User: The target is a regulatory helix-turn-helix protein of the LysR family from Cupriavidus, possibly a single domain of it.

Target sequence: MDQLAAMQIFTNIVDRGGCVRASEALGIPKSVIFRSIILLESQLGARLICRTTRNVRLTEEGAYYYGMCKRILSAIAEADLSEGQNQA

Starting antibody Fv, numbered sequentially along each chain: VH: EVQLVQSGPEVKKPGASIKVSCRASGYTFTDSNVTWVRQAPGQGLEWMGWIKSFDGDTNSAQKFQGRVTMTTDTSTSTAYMEVRSLRSDDTAVYYCARKNLDLLTRKMREYWGQGTLVTVSS VL: DIVMTQSPLSLPVTLGQPASISCRSSRGVLDDDGDIFVNWFQQRPGQSPRRLIHNVSNRASGVPDRFSGSGSRTDFTLKISRVEAEDVGVYYCMQSDDDPKTFGQGTKVEIK

This is the structural model for those sequences.
């Protein structure tokens, strides 16, 4: 799975309040959205979205990763994919 | 390298408050969460909650809500955890922990403070 | 809250022999997402906890390969293939599938 696509999917689940709304916003089938978040969590070795709530709620790890994703995606959007520095 | 240094041990009376500090050294980051875990004498570990160091968002276990306040001071790379209305069963070693994301490997690394013994006795 | 139950709570072991610690969660897996996220921590006497295993079976950086994790659904195991003197301490499983994170009761490993 493309790393940028995974970040976009994850942040849209959070921002839109669920997989259905993320699916509508991204034009990606809900089943793909759901599989993508599960794969991302497996790759990171951490649960990002709590399993026990009806509403989207981030775990500790999810809150950390969400912030990182938003910053990376914003930097890419501003730079129009120009080659940025790999520095903090 | 990251090290977490916590404030020293304290003895408090019931009803008082305690504020434990956790300073990061080996310095350079703003993007980690600080997690607080406590351990009563002879007992197991108990997760208390976390604070996002960048913007101060917090989440804590329900049993601590209303009594625990977590804050950060980014200028000193220090996290604080305050427990109010202390009871004898708040006697514990309080640990802070931080996670850092390694962007090259996309793995999180975890660092722990040395622990702060808080004794609540009359 | 998800309850994590360890067994045994006390584990005397012979130096050089294997050891095994079990952990069971009160919450099962969802049908389409596999196992819950289970981690293992070691706490040597007088020291802070140290993560050994994350996500059931992944060793953390710097953890010797004699430590391994396994399990599925609600049943998880930490194994030490050959116990060394430095392995004395208390071992905790922890679920990180949902907040609040919850630890098992701990298993005290001692050399007999």
């Amino acid at each position: 799975m493309d790393q940028l696509a995974a970040m976009q999917i994850f942040t849209n689940i959070v921002d839109r309040g669920g997989c259905v709304r993320a699916s509508e916003a991204l034009g990606i089938p809900k089943s793909v959205i759901f599989r993508s978040i599960i794969l991302l969590e497996s790759q990171l070795g951490a649960r990002l979205i709590c399993r026990t709530t009806r509403n989207v709620r981030l775990t500790e790890e999810g809150a950390y990763y969400y912030g990182m994703c938003k910053r990376i995606l914003s930097a890419i959007a501003e730079a129009d994919l120009s080659e940025g520095q790999n520095q903090a | 390298e990251v090290q977490l240094v916590q404030s020293g041990p304290e003895v408090k009376k019931p009803g008082a408050s305690i504020k434990v500090s956790c300073r990061a050294s080996g310095y350079t980051f703003t993007d980690s969460n600080v997690t607080w875990v406590r351990q009563a004498p002879g007992q197991g570990l108990e997760w208390m909650g976390w604070i996002k160091s960048f913007d101060g968002d917090t989440n804590s276990a329900q049993k601590f809500q209303g009594r625990v306040t977590m804050t950060t001071d980014t200028s000193t790379s220090t996290a604080y955890m305050e427990v109010r209305s202390l009871r004898s069963d708040d006697t514990a070693v309080y640990y802070c922990a931080r996670k850092n994301l390694d962007l090259l490997t996309r793995k999180m690394r975890e660092y722990w403070g040395q622990g702060t013994l808080v004794t609540v006795s009359s | 809250d998800i309850v994590m139950t360890q067994s045994p709570l006390s584990l005397p072991v012979t130096l050089g022999q294997p050891a095994s610690i079990s952990c069971r969660s009160s919450r099962g897996v969802l049908d389409d997402d596999g196992d819950i996220f289970v981690n293992w921590f070691q706490q040597r006497p007088g020291q802070s906890p140290r993560r050994l295993i994350h996500n059931v079976s992944n060793r953390a950086s710097g953890v010797p390969d004699r430590f391994s994790g396994s399990g599925s659904r609600t049943d998880f195991t930490l194994k030490i293939s050959r116990v060394e003197a430095e392995d004395v301490g208390v071992y905790y499983c922890m679920q990180s599938d949902d907040d609040p994170k919850t630890f098992g009761q701990g298993t005290k490993v001692e050399i007999k």

Reply: All structures and outcomes here are computed predictions about the binding interface, not measurements.

User: What does light-chain Lys101Leu do?

Reply: Lys101, in CDR-L3, forms a salt bridge with target Glu61. The mutation is strongly disfavored by the calculation, and no reliable pose emerges. Leucine probably leaves that acidic patch short of a positive partner.

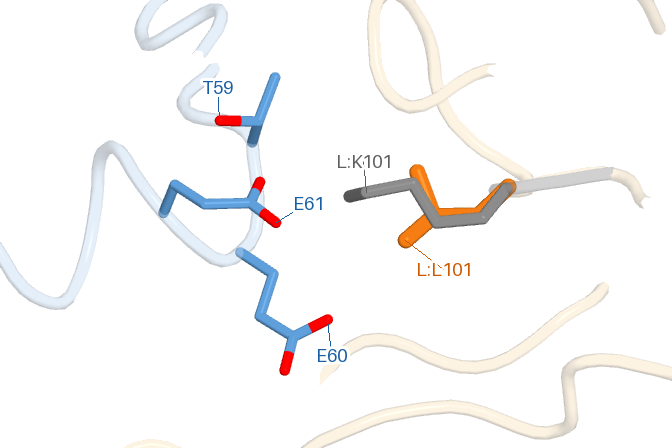
Light-chain Lys101Leu laid onto the earlier pose by target Glu60 and Glu61, with the old side chain gray, the new orange and target residues blue. Dashes in these pictures mark polar contacts in a single prediction; the text goes by what most predictions agree on, which may be fewer bonds.

User: What about heavy-chain Asp31Tyr with light-chain Asp98Gly and Lys101His?

Reply: These residues form salt bridges with target Arg71, Arg57 and Glu61, respectively, and Asp98 also touches target Cys50 and Thr52. The variant is a much poorer predicted binder, with no dependable placement. Losing the charge pairs is a plausible cause, though their shares cannot be separated.

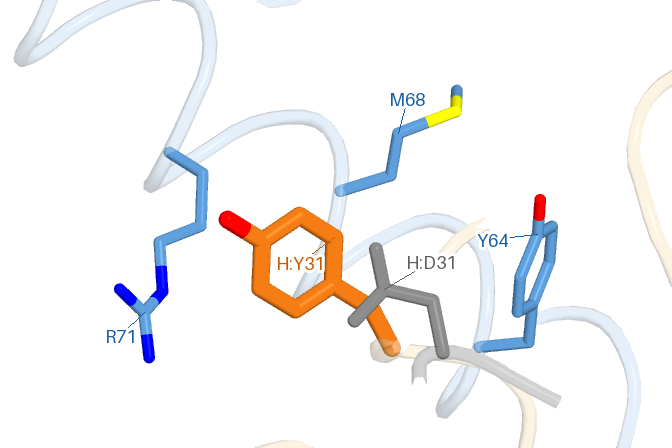
Heavy-chain Asp31Tyr near target Tyr64, Met68 and Arg71.

User: And heavy-chain Asn33Lys?

Reply: Asn33, in CDR-H1, hydrogen-bonds to the backbone of target Glu60. With lysine, binding is far less likely by the model, which cannot place the antibody with confidence. Despite the acids nearby, the site may be too enclosed for a long, charged side chain.

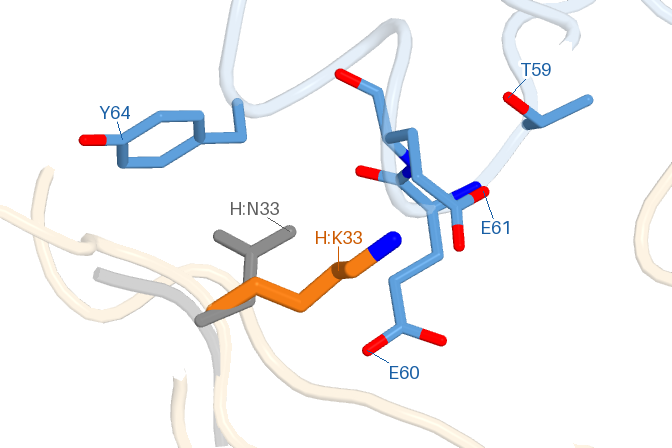
Heavy-chain Asn33Lys laid onto the earlier pose near target Glu60, Glu61 and Tyr64.

User: How does heavy-chain Asp31Phe fare with light-chain Asp97Leu and Asp99Asn?

Reply: Asp31 pairs with target Arg71 and Asp97 with target Arg47, while Asp99 touches target Arg57, Thr59 and Glu60. The modelled interface deteriorates sharply, leaving no trustworthy pose. Stripping negative charge from opposite these arginines may be responsible, but no single mutation can be blamed.

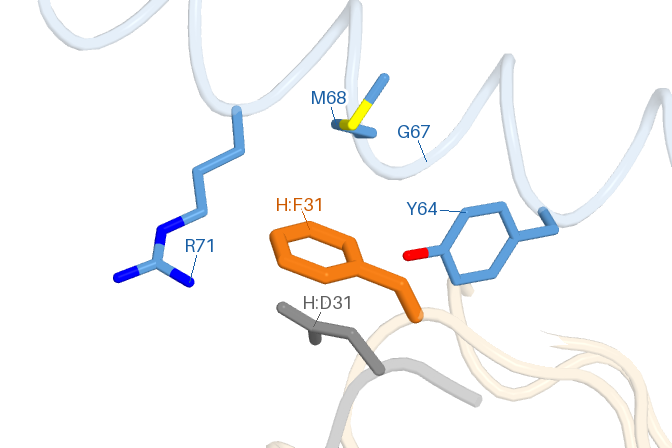
Heavy-chain Asp31Phe beside target Tyr64, Gly67, Met68 and Arg71.

User: What happens with heavy-chain Arg106Gly?

Reply: Arg106, in CDR-H3, rests against target Gln3. Predicted binding is essentially unchanged. Glycine only grazes target Gln43, suggesting that the arginine contributes little. The starting design remains the running best.

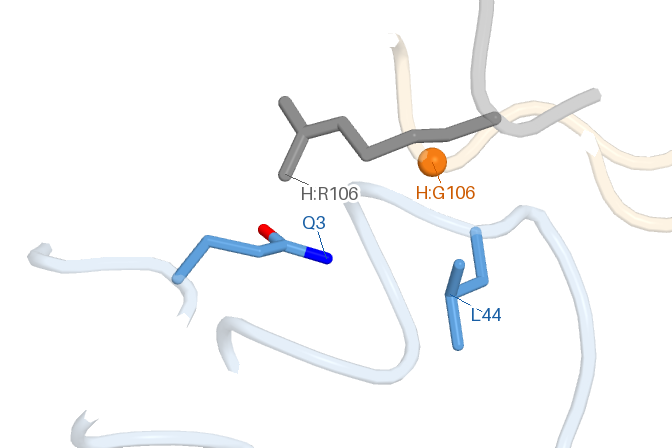
Heavy-chain Arg106Gly near target Gln3 and Leu44.

User: And heavy-chain Trp50Phe?

Reply: Trp50, in CDR-H2, lies against target Glu60 and Ala63. The calculation favors this variant, which becomes the running best. Phenylalanine keeps both contacts. Elsewhere, heavy-chain Phe54 reaches target Arg71, and light-chain Val29 and Leu30 engage target Arg51. The smaller ring may let the antibody settle differently, since its own contacts do not explain the gain.

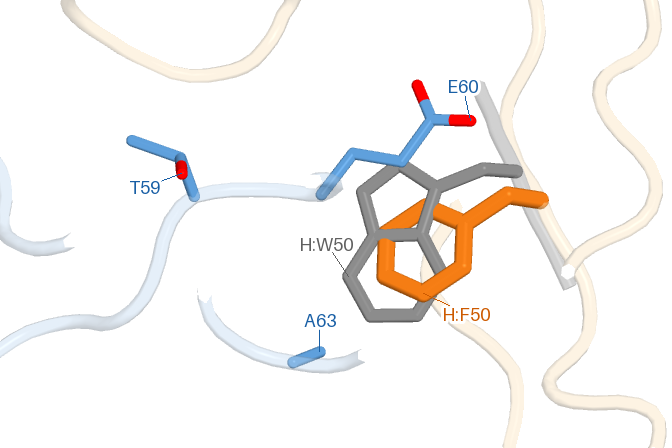
Heavy-chain Trp50Phe with target Thr59, Glu60 and Ala63.

User: What does heavy-chain Arg106Phe do on that background?

Reply: Arg106 still leans on target Gln3. The calculation has no real preference here, so the running best stays. The ring merely brushes target Gln43 and Leu44, which fits a tolerant position at the rim.

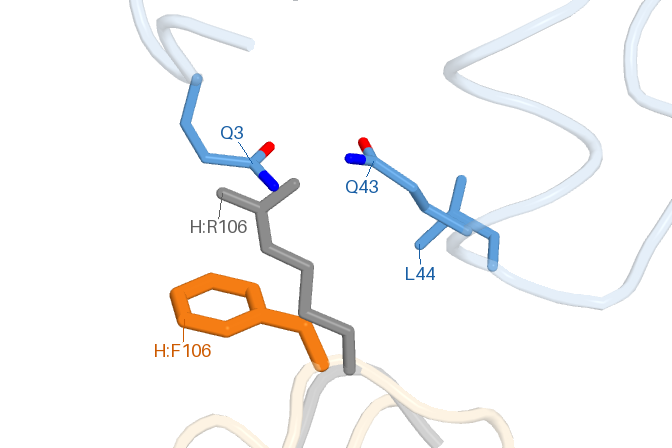
Heavy-chain Arg106Phe near target Gln3, Gln43 and Leu44.

User: What about heavy-chain Asn33Leu?

Reply: Asn33 now touches target Tyr64 as well as hydrogen-bonding to the target's Glu60 backbone. The modelled interface improves greatly, making this the running best. Leucine nestles against target Glu60, Glu61 and Tyr64, and heavy-chain Trp47 and Lys52 gain contacts nearby. Nonpolar packing against the tyrosine ring and the glutamates' carbon stems probably outweighs the lost hydrogen bond. An enclosed site would also explain why lysine fares so differently.

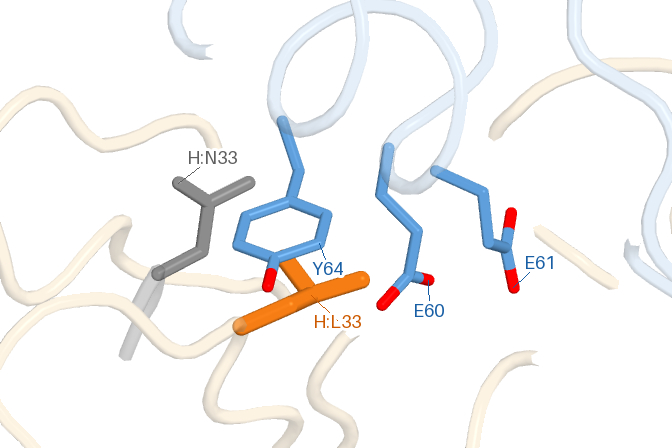
Heavy-chain Asn33Leu among target Glu60, Glu61 and Tyr64.

User: Suppose the light chain takes Phe37Tyr, Asp97Leu and Lys101Leu.

Reply: Phe37 sits against target Ala46 and Arg47. Asp97 pairs with that arginine and touches target Arg51 and Thr52, while Lys101 bridges target Glu60 and Glu61. By the model, this variant is much less likely to bind, and its pose is unresolved. Lys101Leu, already costly alone, may be enough to account for that, so little can be said about the tyrosine.

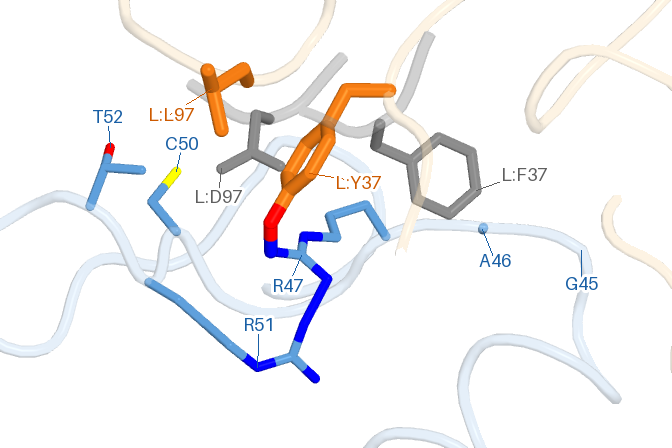
Light-chain Asp97Leu and Phe37Tyr near target Ala46, Arg47, Arg51 and Thr52.

User: How about Phe50Trp, Lys52Ile and Arg106Phe in the heavy chain?

Reply: Phe50 touches target Glu60 and Ala63. Lys52 lies against target Ala63 and Tyr64, hydrogen-bonding to the alanine's backbone, and Arg106 reaches target Met1, Gln3 and Gln43. The combination is a better predicted binder and takes over as the running best.

The restored tryptophan keeps the same partners, and isoleucine keeps the packing without the hydrogen bond. Phe106 meets target Gln3 and Met7, and its backbone bonds to target Gln43. Heavy-chain Phe54 also gains target Tyr64 and Gly67. Broader nonpolar coverage of that helix may help, but no one mutation earns the credit.

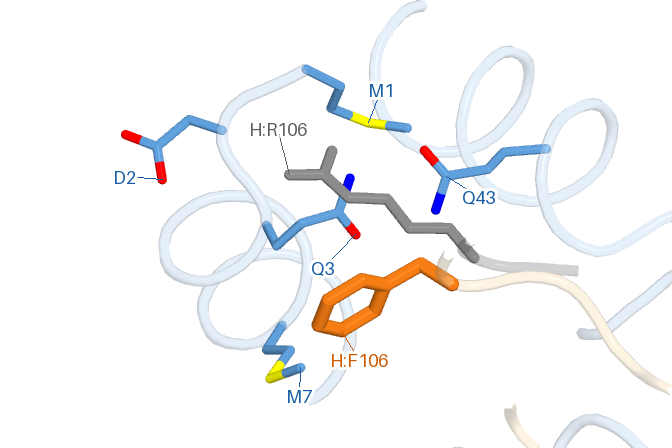
Heavy-chain Arg106Phe beside target Met1, Gln3, Met7 and Gln43.

User: And heavy-chain Asn100Glu?

Reply: Asn100, in CDR-H3, hardly reaches target Tyr64. The modelled interface holds about level, and the mutation is not kept. Glutamate makes the same marginal contact, so its charge seems to find no partner.

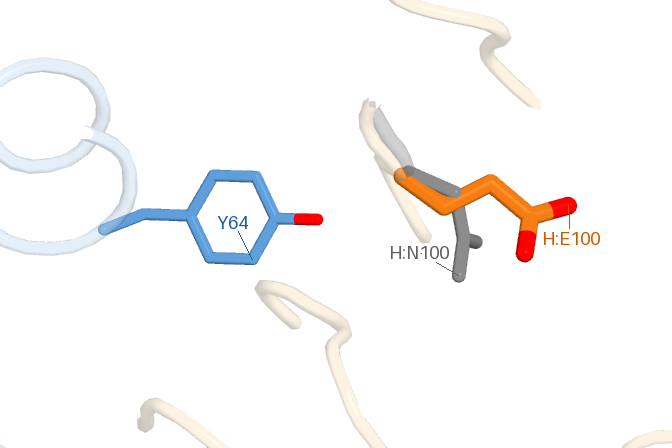
Heavy-chain Asn100Glu near target Tyr64.

User: What comes of heavy-chain Lys99Trp with light-chain Phe37Glu and Asp97Gln?

Reply: Lys99 forms a salt bridge with target Glu61, Phe37 covers target Gly45, Ala46 and Arg47, and Asp97 holds target Arg47, Arg51 and Thr52. The calculation heavily disfavors the set and settles on no credible pose. Giving up charge pairs and an aromatic surface together probably costs too much.

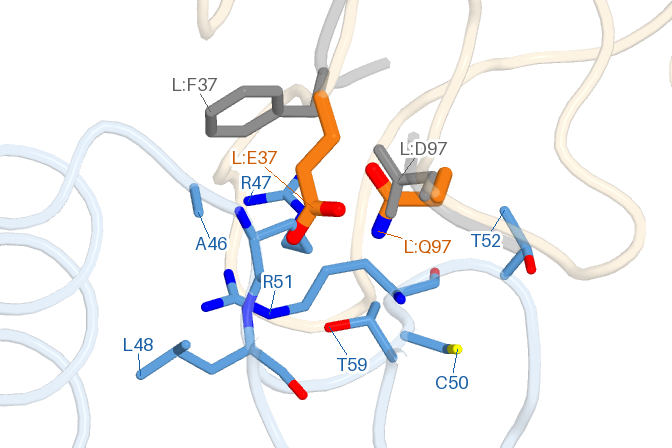
Light-chain Phe37Glu and Asp97Gln laid onto the earlier pose near target Ala46, Arg47, Arg51 and Thr52.

User: What does light-chain Asp97Leu do by itself?

Reply: Asp97 has its salt bridge to target Arg47, a hydrogen bond to the target's Arg51 backbone and contact with target Thr52. The variant is a poorer predicted binder, so the running best stands. Leucine makes only a backbone hydrogen bond to target Arg57. The pose shifts, and heavy-chain Thr35 and Trp47 lose their hydrogen bonds to target Glu60. The aspartate thus appears to help position the whole antibody.

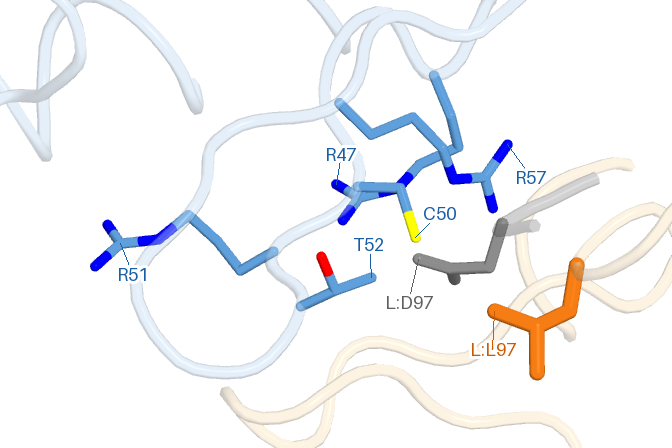
Light-chain Asp97Leu with target Arg47, Arg51, Thr52 and Arg57.

User: And light-chain Leu30Phe?

Reply: Leu30, in CDR-L1, shares a backbone hydrogen bond with target Arg51 and lies along target Thr52, Thr53 and Arg54. The variant is about as likely to bind, by the model, and is not carried forward. Phenylalanine retains only the Thr52 contact, so the contacts do not explain the even result.

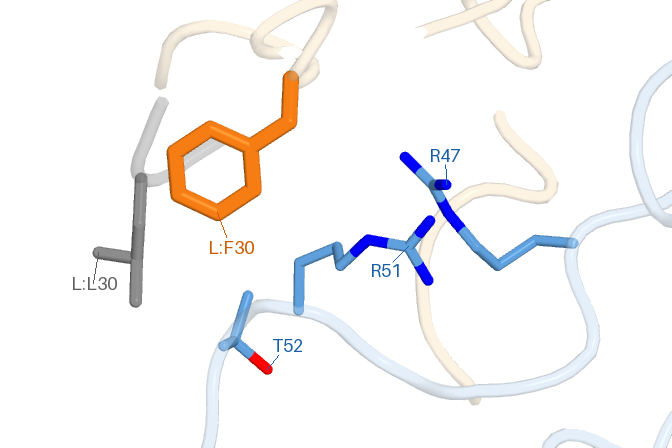
Light-chain Leu30Phe, with the old binder laid onto the new pose, near target Arg47, Arg51 and Thr52.

User: What about heavy-chain Asp31Ser and Phe54Trp with light-chain Asp97Tyr?

Reply: Asp31 pairs with target Arg71 and touches target Tyr64 and Met68. Phe54 covers those residues and target Gly67, while Asp97 engages target Arg47, Arg51 and Thr52. The modelled interface deteriorates severely. Serine trades the salt bridge for a hydrogen bond, tryptophan keeps the same partners, and tyrosine meets target Cys50 and Arg57 instead. Heavy-chain Trp47 again loses target Glu60. The missing acids are a likely cause, though this variant isolates none of its mutations.

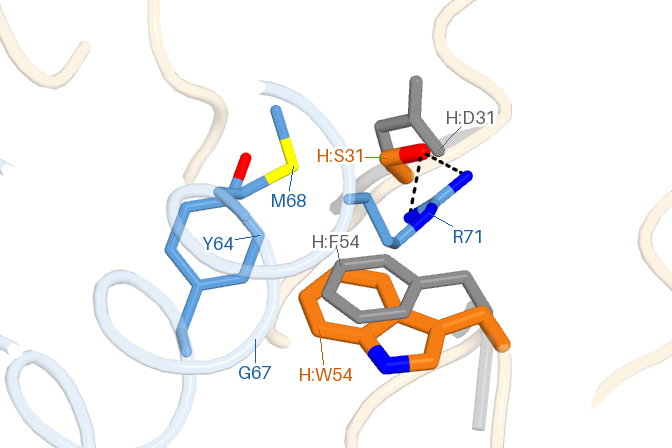
Heavy-chain Phe54Trp and Asp31Ser against target Tyr64, Gly67, Met68 and Arg71.

User: Which design comes out best overall?

Reply: The one with heavy-chain Asn33Leu, Lys52Ile and Arg106Phe, with Trp50 restored and the light chain unchanged. It is a far better predicted binder than the start, and its interface is modelled with confidence.

Final sequence: VH: EVQLVQSGPEVKKPGASIKVSCRASGYTFTDSLVTWVRQAPGQGLEWMGWIISFDGDTNSAQKFQGRVTMTTDTSTSTAYMEVRSLRSDDTAVYYCARKNLDLLTFKMREYWGQGTLVTVSS VL: DIVMTQSPLSLPVTLGQPASISCRSSRGVLDDDGDIFVNWFQQRPGQSPRRLIHNVSNRASGVPDRFSGSGSRTDFTLKISRVEAEDVGVYYCMQSDDDPKTFGQGTKVEIK

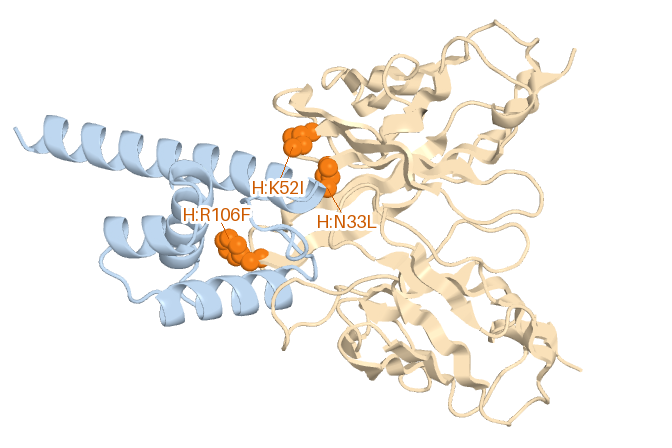
The whole final complex, with the target pale blue, the binder pale orange and side chains that differ from the start as orange spheres.

User: What does this target want from a binder?

Reply: The predictions favor nonpolar coverage of the target helix around Ala63, Tyr64 and Met68. Leucine at heavy-chain 33 has the clearest support, alongside heavy-chain Ile52, Phe54 and Leu101, with either phenylalanine or tryptophan at heavy-chain 50. Light-chain Phe37 covers the target loop from Gly45 to Arg47.

They also favor matched charges: light-chain Lys101 and heavy-chain Lys99 facing the target's Glu60 and Glu61 patch, and aspartates at light-chain 97, light-chain 98 and heavy-chain 31 facing target Arg47, Arg57 and Arg71, respectively. Only light-chain Lys101 and Asp97 are tested singly, so the others are less certain.

Heavy-chain 100 and 106 and light-chain 30 tolerate the substitutions tried singly. The predictions argue against lysine at heavy-chain 33 and against trading the salt-bridging residues for uncharged ones.